# Engineering an antibody Fv against a Thioalkalivibrio antitoxin

The target is an MbcA/ParS/Xre antitoxin family protein from Thioalkalivibrio.

Target sequence: MAEQNEIEVRVARIREKAAVIFEDPEKAEHWMRARNRVLEAAPIDLLDSDEGAEMVETVLHRIEHGVFS

Starting Fv, numbered sequentially along each chain: VH: QVQLVQSGAEVKKPGASVKVSCKASGYTFTSSVTSWVRQAPGQGIEWMGWIHSLDGDTNYAQKVQGRVTMTTDRSTSTAYMDLRSLRSDDTAVYYCARKGLVYNSNGKPVEVSEVWGQGTTVTVSS VL: DVVMTQSPLSLPVTLGQPASISCRSSQSLLNSYGDTRLNWFQQRPGQSPRRLIYKASNRASGVPDRFSGSGSGTDFTLKISRVEAEDVGFYYCMQSVQAPATFGGGTKVEIK

The predicted pose of the binder on its target:
Amino acid sequence: MAEQNEIEVRVARIREKAAVIFEDPEKAEHWMRARNRVLEAAPIDLLDSDEGAEMVETVLHRIEHGVFS
Amino acid sequence: QVQLVQSGAEVKKPGASVKVSCKASGYTFTSSVTSWVRQAPGQGIEWMGWIHSLDGDTNYAQKVQGRVTMTTDRSTSTAYMDLRSLRSDDTAVYYCARKGLVYNSNGKPVEVSEVWGQGTTVTVSS
Amino acid sequence: DVVMTQSPLSLPVTLGQPASISCRSSQSLLNSYGDTRLNWFQQRPGQSPRRLIYKASNRASGVPDRFSGSGSGTDFTLKISRVEAEDVGFYYCMQSVQAPATFGGGTKVEIK
């Protein structure tokens, strides 16, 4: 498990990534908190572990170019 | 200010390979997808593919599938596009592009900008 | 692949006049997250492409308000309310709703 400070840094970083990918910071924040069918959880709830964070980043990467994950 | 600086022009013979680099200078995005496009002389823009710097995942256009390899080096903030088995119809200007956030005076992200490299001319001729 | 068709291919204009460029896609550009992934690019002579409009109607940072985008589904329009000398060049629409990303054939805007 990442330490609390590293989790906070990770959350901030992934929130910024989502904003870039959606090209909409407000929509990205909504996406972070809404249950995602592929992830079977809200993205923000997966970020307290390295495995969960990797899953979230993978989904984000594929959204930008229309590749669903 | 973020700039994407690409490697210089190349002149190649059919059957050779070319490797174009795209280095971010100034402020570097912590996670990025680098897209590659090309533009043949007097023609429109053709998408070649993208690569994600975090996991190295790629998506290539069908026309170049099997001849292209896109890679990244995170330590130098550089993306590469290697195109093999060159043909005369690969003559083009090759561009890379990346996206980043625009912040207001309070440090809040308010929109997204897109940054393009200056282009790399690749000429393939006998 | 999603086919993008632009018209006209060439658009001569007089300075100060409006210009309008059409782009039509072979399928809807609305993605599963509610975004219409249609972009407009400008390429001035001898320069890299520059994104003007994203998500059909949003102006990119630093783009003058004389540029506007509209449309939904499969039909899209880029308008320049008053053409300036610096607006000469090629304009391309592009979809990013699904891989591979595809561009329209381009529209050349020139001063007549």

All structures and binding outcomes here are computed, not measured.

## The heavy loops and light CDR-L1

Step 1 pairs heavy p.Lys99Asn and p.Val110Met. Lys99 forms a salt bridge with target Glu23, while Val110 grazes target Pro25. In silico, affinity falls far below that of the starting design. No reliable pose emerges, but losing the charge pair is a plausible cause.

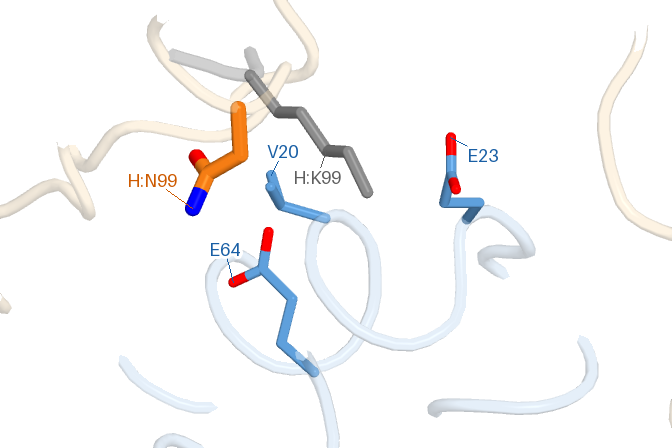
Heavy p.Lys99Asn near target Val20, Glu23 and Glu64, with the old side chain gray, the new orange and the target blue. These views use one predicted model apiece and draw its polar contacts as dashes; a bond that most other predictions lack is treated as absent in the text.

Step 2 combines heavy p.Ser31Leu and p.Leu101Gly with light p.Tyr33Glu and p.Tyr54Ser. Leu101 rests on target Glu16, Ala19 and Val20, and Tyr33 on target Phe22, Trp31 and Ile63; the others make marginal contact. The predicted interaction is greatly weakened, with no dependable pose. Stripping one hydrophobic contact and putting charge into another probably both hurt.

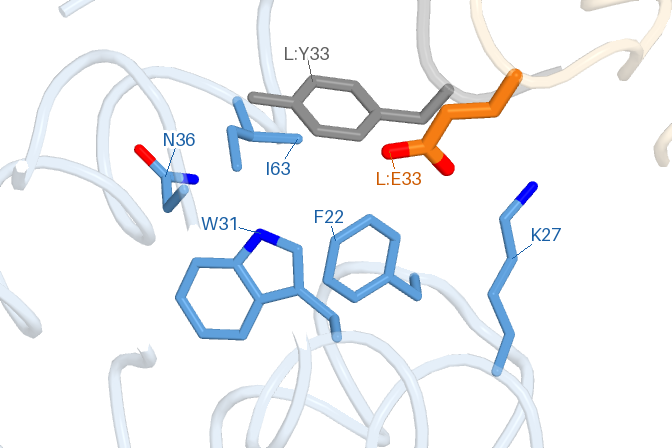
Light p.Tyr33Glu near target Phe22, Trp31 and Ile63.

Step 3 makes heavy p.Val33Ile, p.Asp55Ser and p.Lys99Arg, plus light p.Asp35Asn. Only Lys99 and Asp35 have steady partners, target Glu23 and Lys27 respectively. If I had to sum up the prediction, it'd be much worse. The pose is uncertain, though I suspect the neutralized light Asp35.

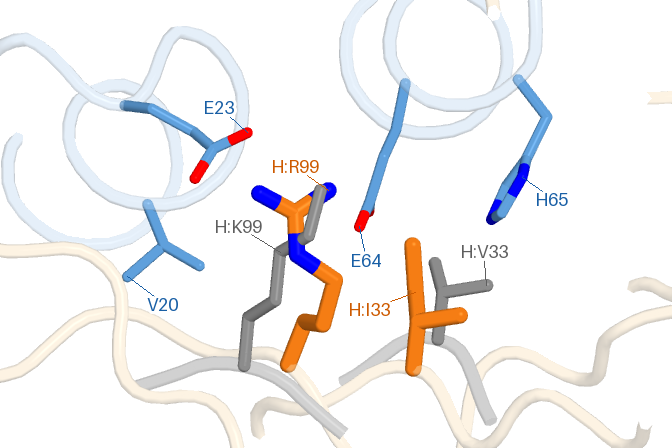
Heavy p.Lys99Arg and p.Val33Ile near target Val20 and Glu23.

## CDR-H1, CDR-L3 and their neighbors

Step 4 introduces heavy p.Ser31Arg with light p.Ser32Glu and p.Val97Arg. The old residues brush target Lys17, Phe68 and Gly66, respectively. The predicted effect on binding is an improvement, and all three carry forward. Heavy Arg31 forms a salt bridge with target Glu16, and light Arg97 lies against target Phe68. Longer side chains may be reaching unused surface.

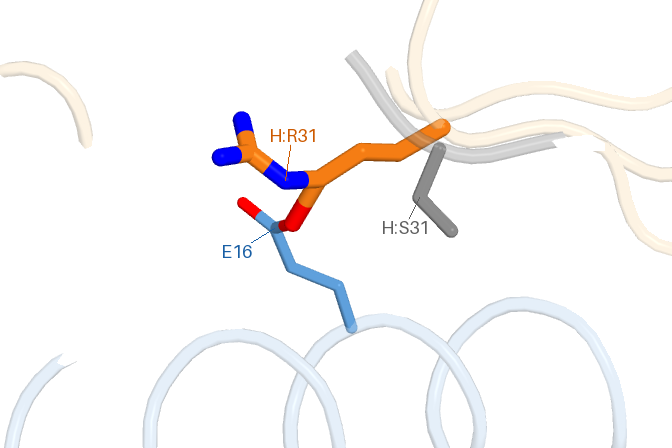
Heavy p.Ser31Arg near target Glu16.

Step 5 tries light p.Ser96Asp and p.Ala99Val. Ser96 has no steady partner; Ala99 touches target His65 and shares a backbone hydrogen bond with it. In silico, affinity improves over the running best, so both stay. Val99 keeps those contacts, perhaps fitting more snugly. Asp96 sits near the like-charged target Glu23, so the contacts don't fully explain the gain.

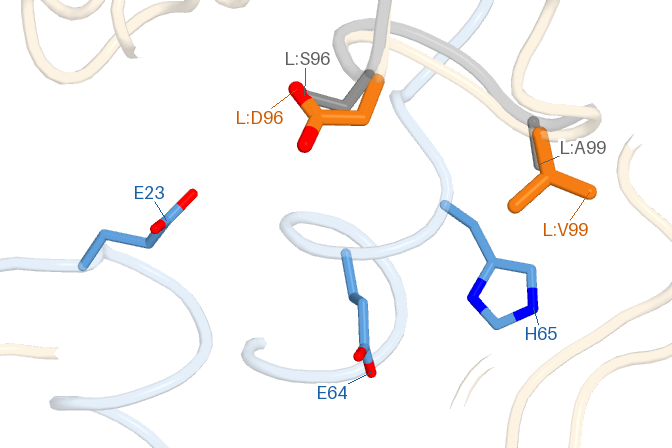
Light p.Ala99Val and p.Ser96Asp near target Glu23 and His65.

Step 6 combines heavy p.Val112Phe with light p.Tyr33Phe, p.Asp96Thr and p.Gln98Asp. Val112 and Asp96 flank target Glu23, Tyr33 covers its hydrophobic patch and hydrogen-bonds to target Lys27, and Gln98 skims target His65. The modelled interaction is sharply weakened. Without a trustworthy pose, crowding by heavy Phe112 is only a guess.

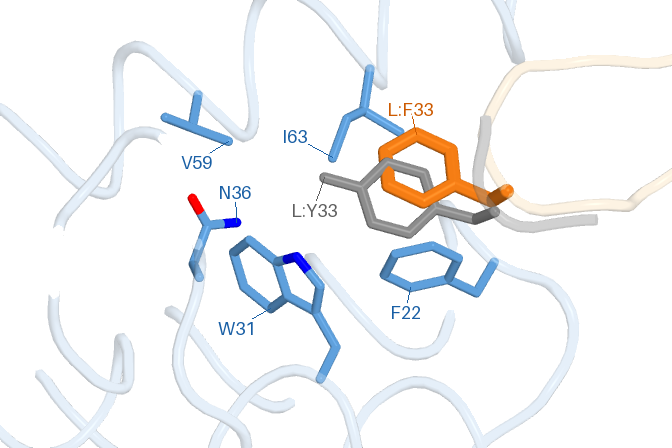
Light p.Tyr33Phe near target Phe22, Trp31 and Ile63.

Step 7 pairs heavy p.Val112Gly with light p.Val99Ala, trimming valines that touch target Glu23 and His65, respectively. In short, the prediction is much worse. Both replacements make only glancing contact, and heavy His52 loses target Glu64. These valines may help seat the wider interface.

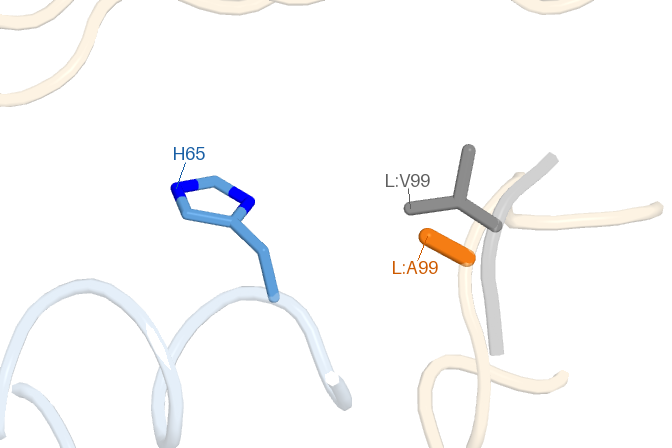
Light p.Val99Ala near target His65.

## CDR-H2, CDR-L1 and the surrounding contacts

Step 8 makes heavy p.Asp55Asn, p.Asp57Met and p.Lys99Gly. In the running best, both aspartates pair with target Lys17, Asp55 also with target Arg13, and Lys99 with target Glu23. The computed effect on binding is a large reduction. No pose is convincing, plausibly because these salt bridges disappear together.

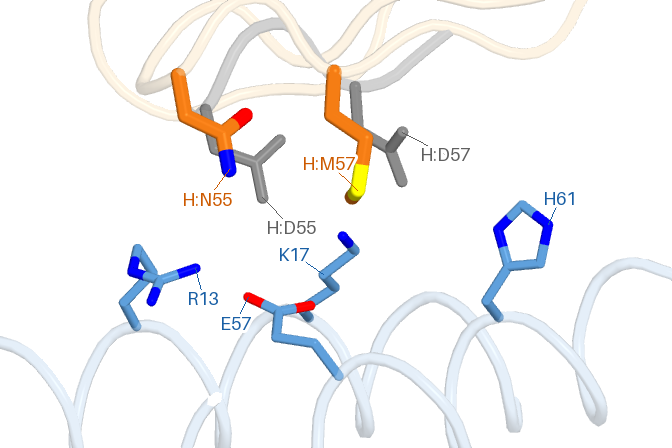
Heavy p.Asp57Met and p.Asp55Asn near target Arg13 and Lys17.

Step 9 tries light p.Asp35Leu and p.Val99Gly, changing the partners of target Lys27 and His65. In silico, affinity declines steeply relative to the running best, and the pose is unresolved. Leucine cannot form a salt bridge and glycine offers no side chain for packing, so either could be responsible.

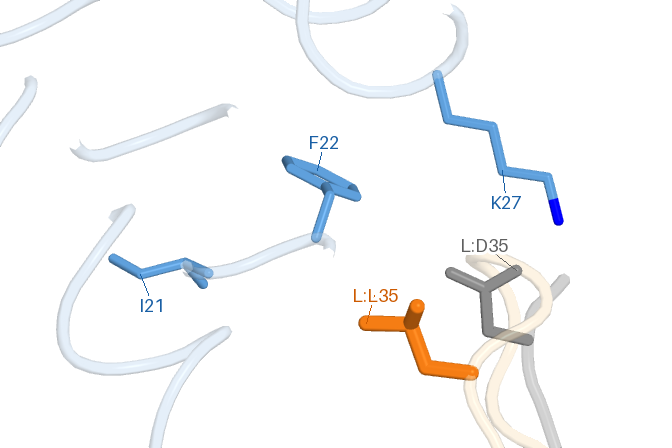
Light p.Asp35Leu near target Phe22 and Lys27.

Step 10 brings heavy p.Leu54Glu and p.Glu111Ala. Leu54 leans on target Arg13, and Glu111 grazes target Pro25. The predicted interaction is strengthened, and both are kept. Glu54 still touches target Arg13, heavy Asp55 loses its bridge there, and heavy Tyr103 gains packing against target Glu16. An acid may suit the nearby arginine, although no new salt bridge appears.

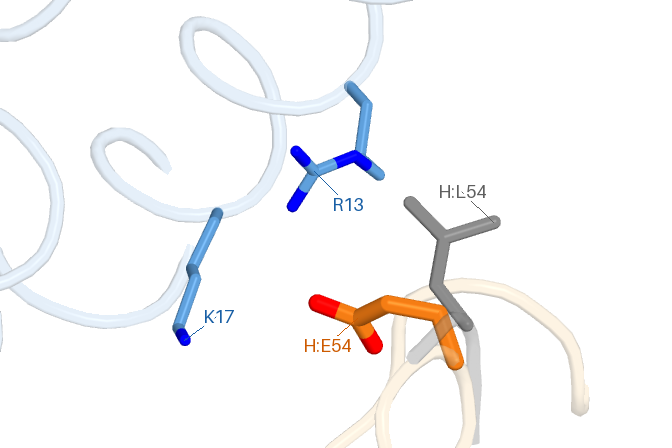
Heavy p.Leu54Glu near target Arg13 and Lys17.

Step 11 makes light p.Tyr33Ile, p.Asp35Trp and p.Val99Thr, at positions facing the target's Phe22 patch, Lys27 and His65. My summary of the prediction is much worse. Ile33 and Trp35 both reach target Phe22 and Ile63, while Thr99 shifts to target Phe68. The new packing apparently cannot replace their former contacts with target Trp31, Lys27 and His65.

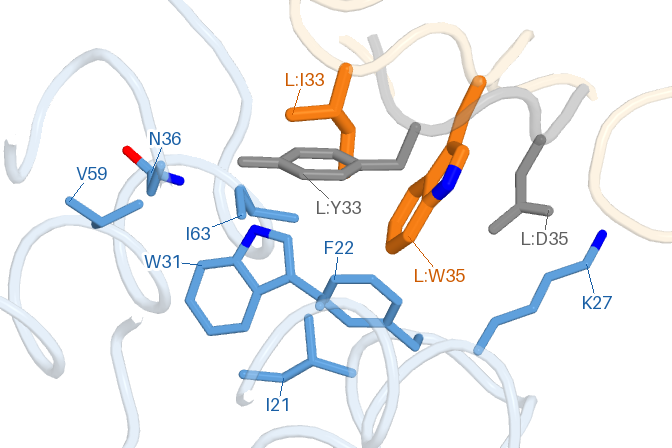
Light p.Tyr33Ile and p.Asp35Trp near target Phe22, Lys27, Trp31 and Ile63.

Step 12 combines heavy p.Asn59Arg and p.Pro109Arg with light p.Arg37Asn. Asn59 hydrogen-bonds to target His65, Pro109 lies against target Pro25, and Arg37 engages target Glu23 and the Ile21 backbone. The predicted effect, judged against the running best, is a large reduction in binding. No clear pose forms; lost polar contacts and bulky new arginines are both candidates.

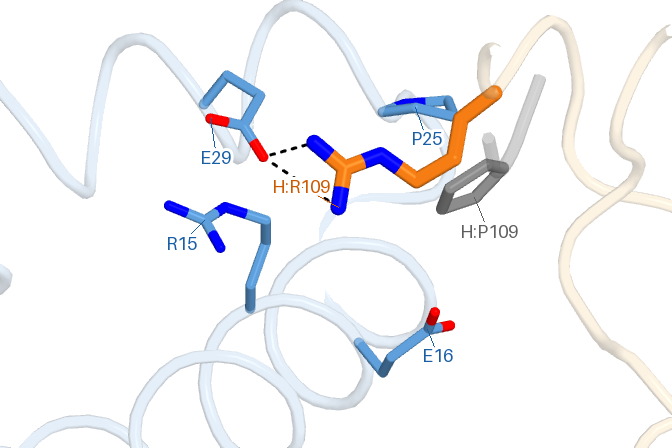
Heavy p.Pro109Arg near target Glu16 and Pro25.

Step 13 introduces heavy p.Trp50Tyr, p.His52Gln, p.Asp55Trp and p.Val112Met. Trp50 and His52 meet target Glu64, Asp55 pairs with target Lys17, and Val112 touches target Glu23. In silico, affinity drops far below the running best. Met112 keeps its contact, but Tyr50 moves to target Phe68, Gln52 scarcely reaches target Glu64, and Trp55 lies on target Leu60, His61 and Glu64. CDR-H2 seems to have shifted.

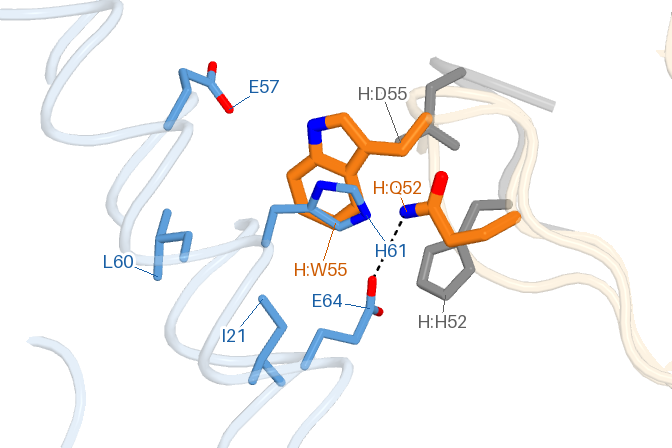
Heavy p.Asp55Trp and p.His52Gln near target Leu60, His61 and Glu64.

Step 14 makes heavy p.Asp55Thr and p.Asp57His, replacing both acids paired with target Lys17. The modelled interaction is greatly weakened. Thr55 has no steady partner, His57 only brushes target His61, and neighboring packing is lost. Heavy Glu54 picks up target Lys17, apparently without compensating.

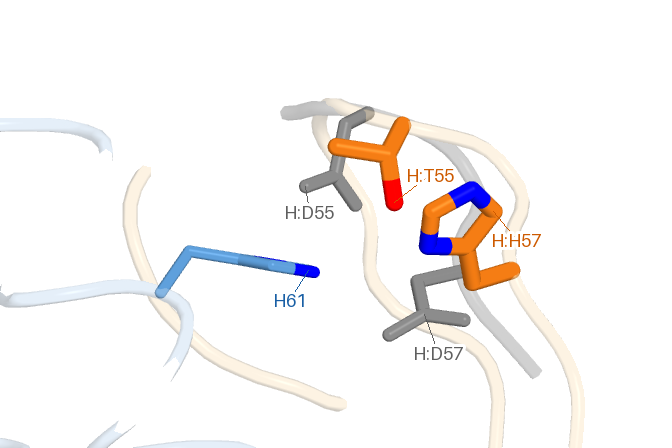
Heavy p.Asp57His and p.Asp55Thr near target His61.

## CDR-H3 and the adjoining loops

Step 15 tries heavy p.Lys99Arg, p.Leu101Phe and p.Val110Ile. Lys99 bridges to target Glu23, Leu101 covers target Glu16, Ala19 and Val20, and Val110 skims target Pro25. In a word, the prediction is worse. Phe101 leaves target Glu16 and extends to Glu23 and Pro25, while Arg99 makes no salt bridge. The ring may be displacing the arginine.

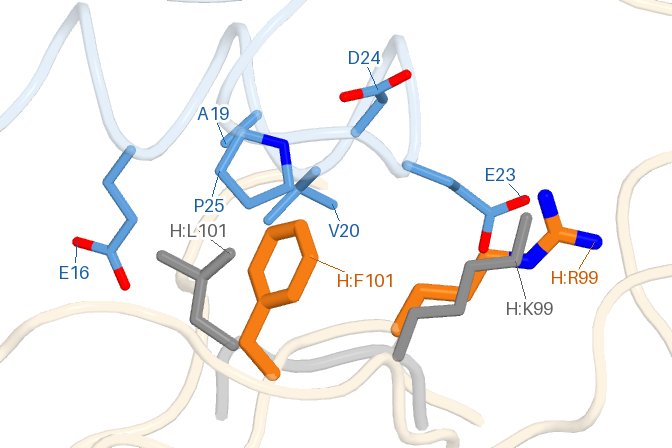
Heavy p.Leu101Phe and p.Lys99Arg near target Val20, Glu23 and Pro25.

Step 16 combines heavy p.Asp55Asn, p.Leu101Phe and p.Tyr103Arg with light p.Val99Thr. Asp55 pairs with target Lys17, Leu101 and Tyr103 share target Glu16, and Val99 holds target His65. The computed effect on binding is a large reduction. With no credible pose and several contacts altered together, I can't assign the blame.

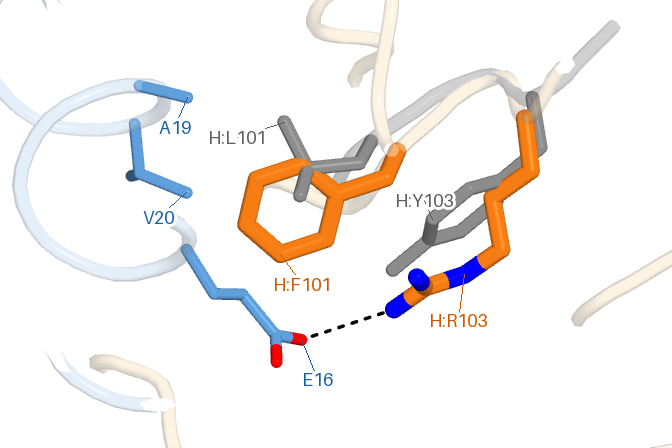
Heavy p.Leu101Phe and p.Tyr103Arg near target Glu16, Ala19 and Val20.

Step 17 makes heavy p.Asp57Tyr and p.Lys99Arg with light p.Tyr54Trp and p.Arg97Gly. Asp57 pairs with target Lys17 but sits near target Glu64, Lys99 and Tyr54 contact target Glu23, and Arg97 hydrogen-bonds to the target Gly66 backbone. In silico, affinity improves over the running best, and all four are retained. Tyr57 rests on target His61, Arg99 keeps the salt bridge, Trp54 keeps the packing, and Gly97 makes only faint contact. Relieving repulsion from target Glu64 may help, but no substitution is tested alone.

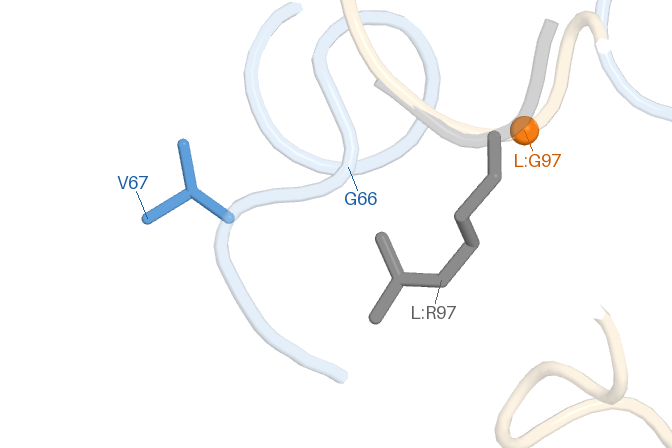
Light p.Arg97Gly near target Gly66 and Val67.

## The whole interface

The overall best comes from step 17 and is predicted to bind far better than the start. It carries heavy p.Ser31Arg, p.Leu54Glu, p.Asp57Tyr, p.Lys99Arg and p.Glu111Ala, with light p.Ser32Glu, p.Tyr54Trp, p.Ser96Asp, p.Val97Gly and p.Ala99Val.

Its sequence: VH: QVQLVQSGAEVKKPGASVKVSCKASGYTFTRSVTSWVRQAPGQGIEWMGWIHSEDGYTNYAQKVQGRVTMTTDRSTSTAYMDLRSLRSDDTAVYYCARRGLVYNSNGKPVAVSEVWGQGTTVTVSS VL: DVVMTQSPLSLPVTLGQPASISCRSSQSLLNEYGDTRLNWFQQRPGQSPRRLIWKASNRASGVPDRFSGSGSGTDFTLKISRVEAEDVGFYYCMQDGQVPATFGGGTKVEIK

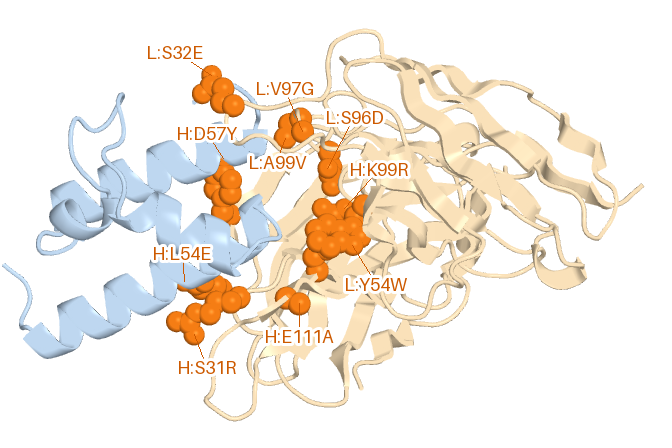
The final complex, with the target pale blue, the binder pale orange and side chains that differ from the start as orange spheres.

The predictions favor matching the target's charges. Target Glu23 wants basic partners: lysine or arginine at heavy 99, alongside light Arg37 and Arg51. Target Glu16 pairs with heavy Arg31, while target Lys17 and Lys27 take the acids heavy Asp55 and light Asp35.

For packing, they favor light Tyr33 on target Phe22, Trp31 and Ile63, and the rings of heavy Trp50 and His52 at target Glu64. Moderately sized aliphatic side chains suit heavy 101, heavy 112 and light 99. They disfavor cutting these back to glycine, placing phenylalanine at heavy 101 or 112, replacing light Tyr33, or neutralizing heavy 55, heavy 99 or light 35. Because every step changes several residues, each of these preferences remains an inference.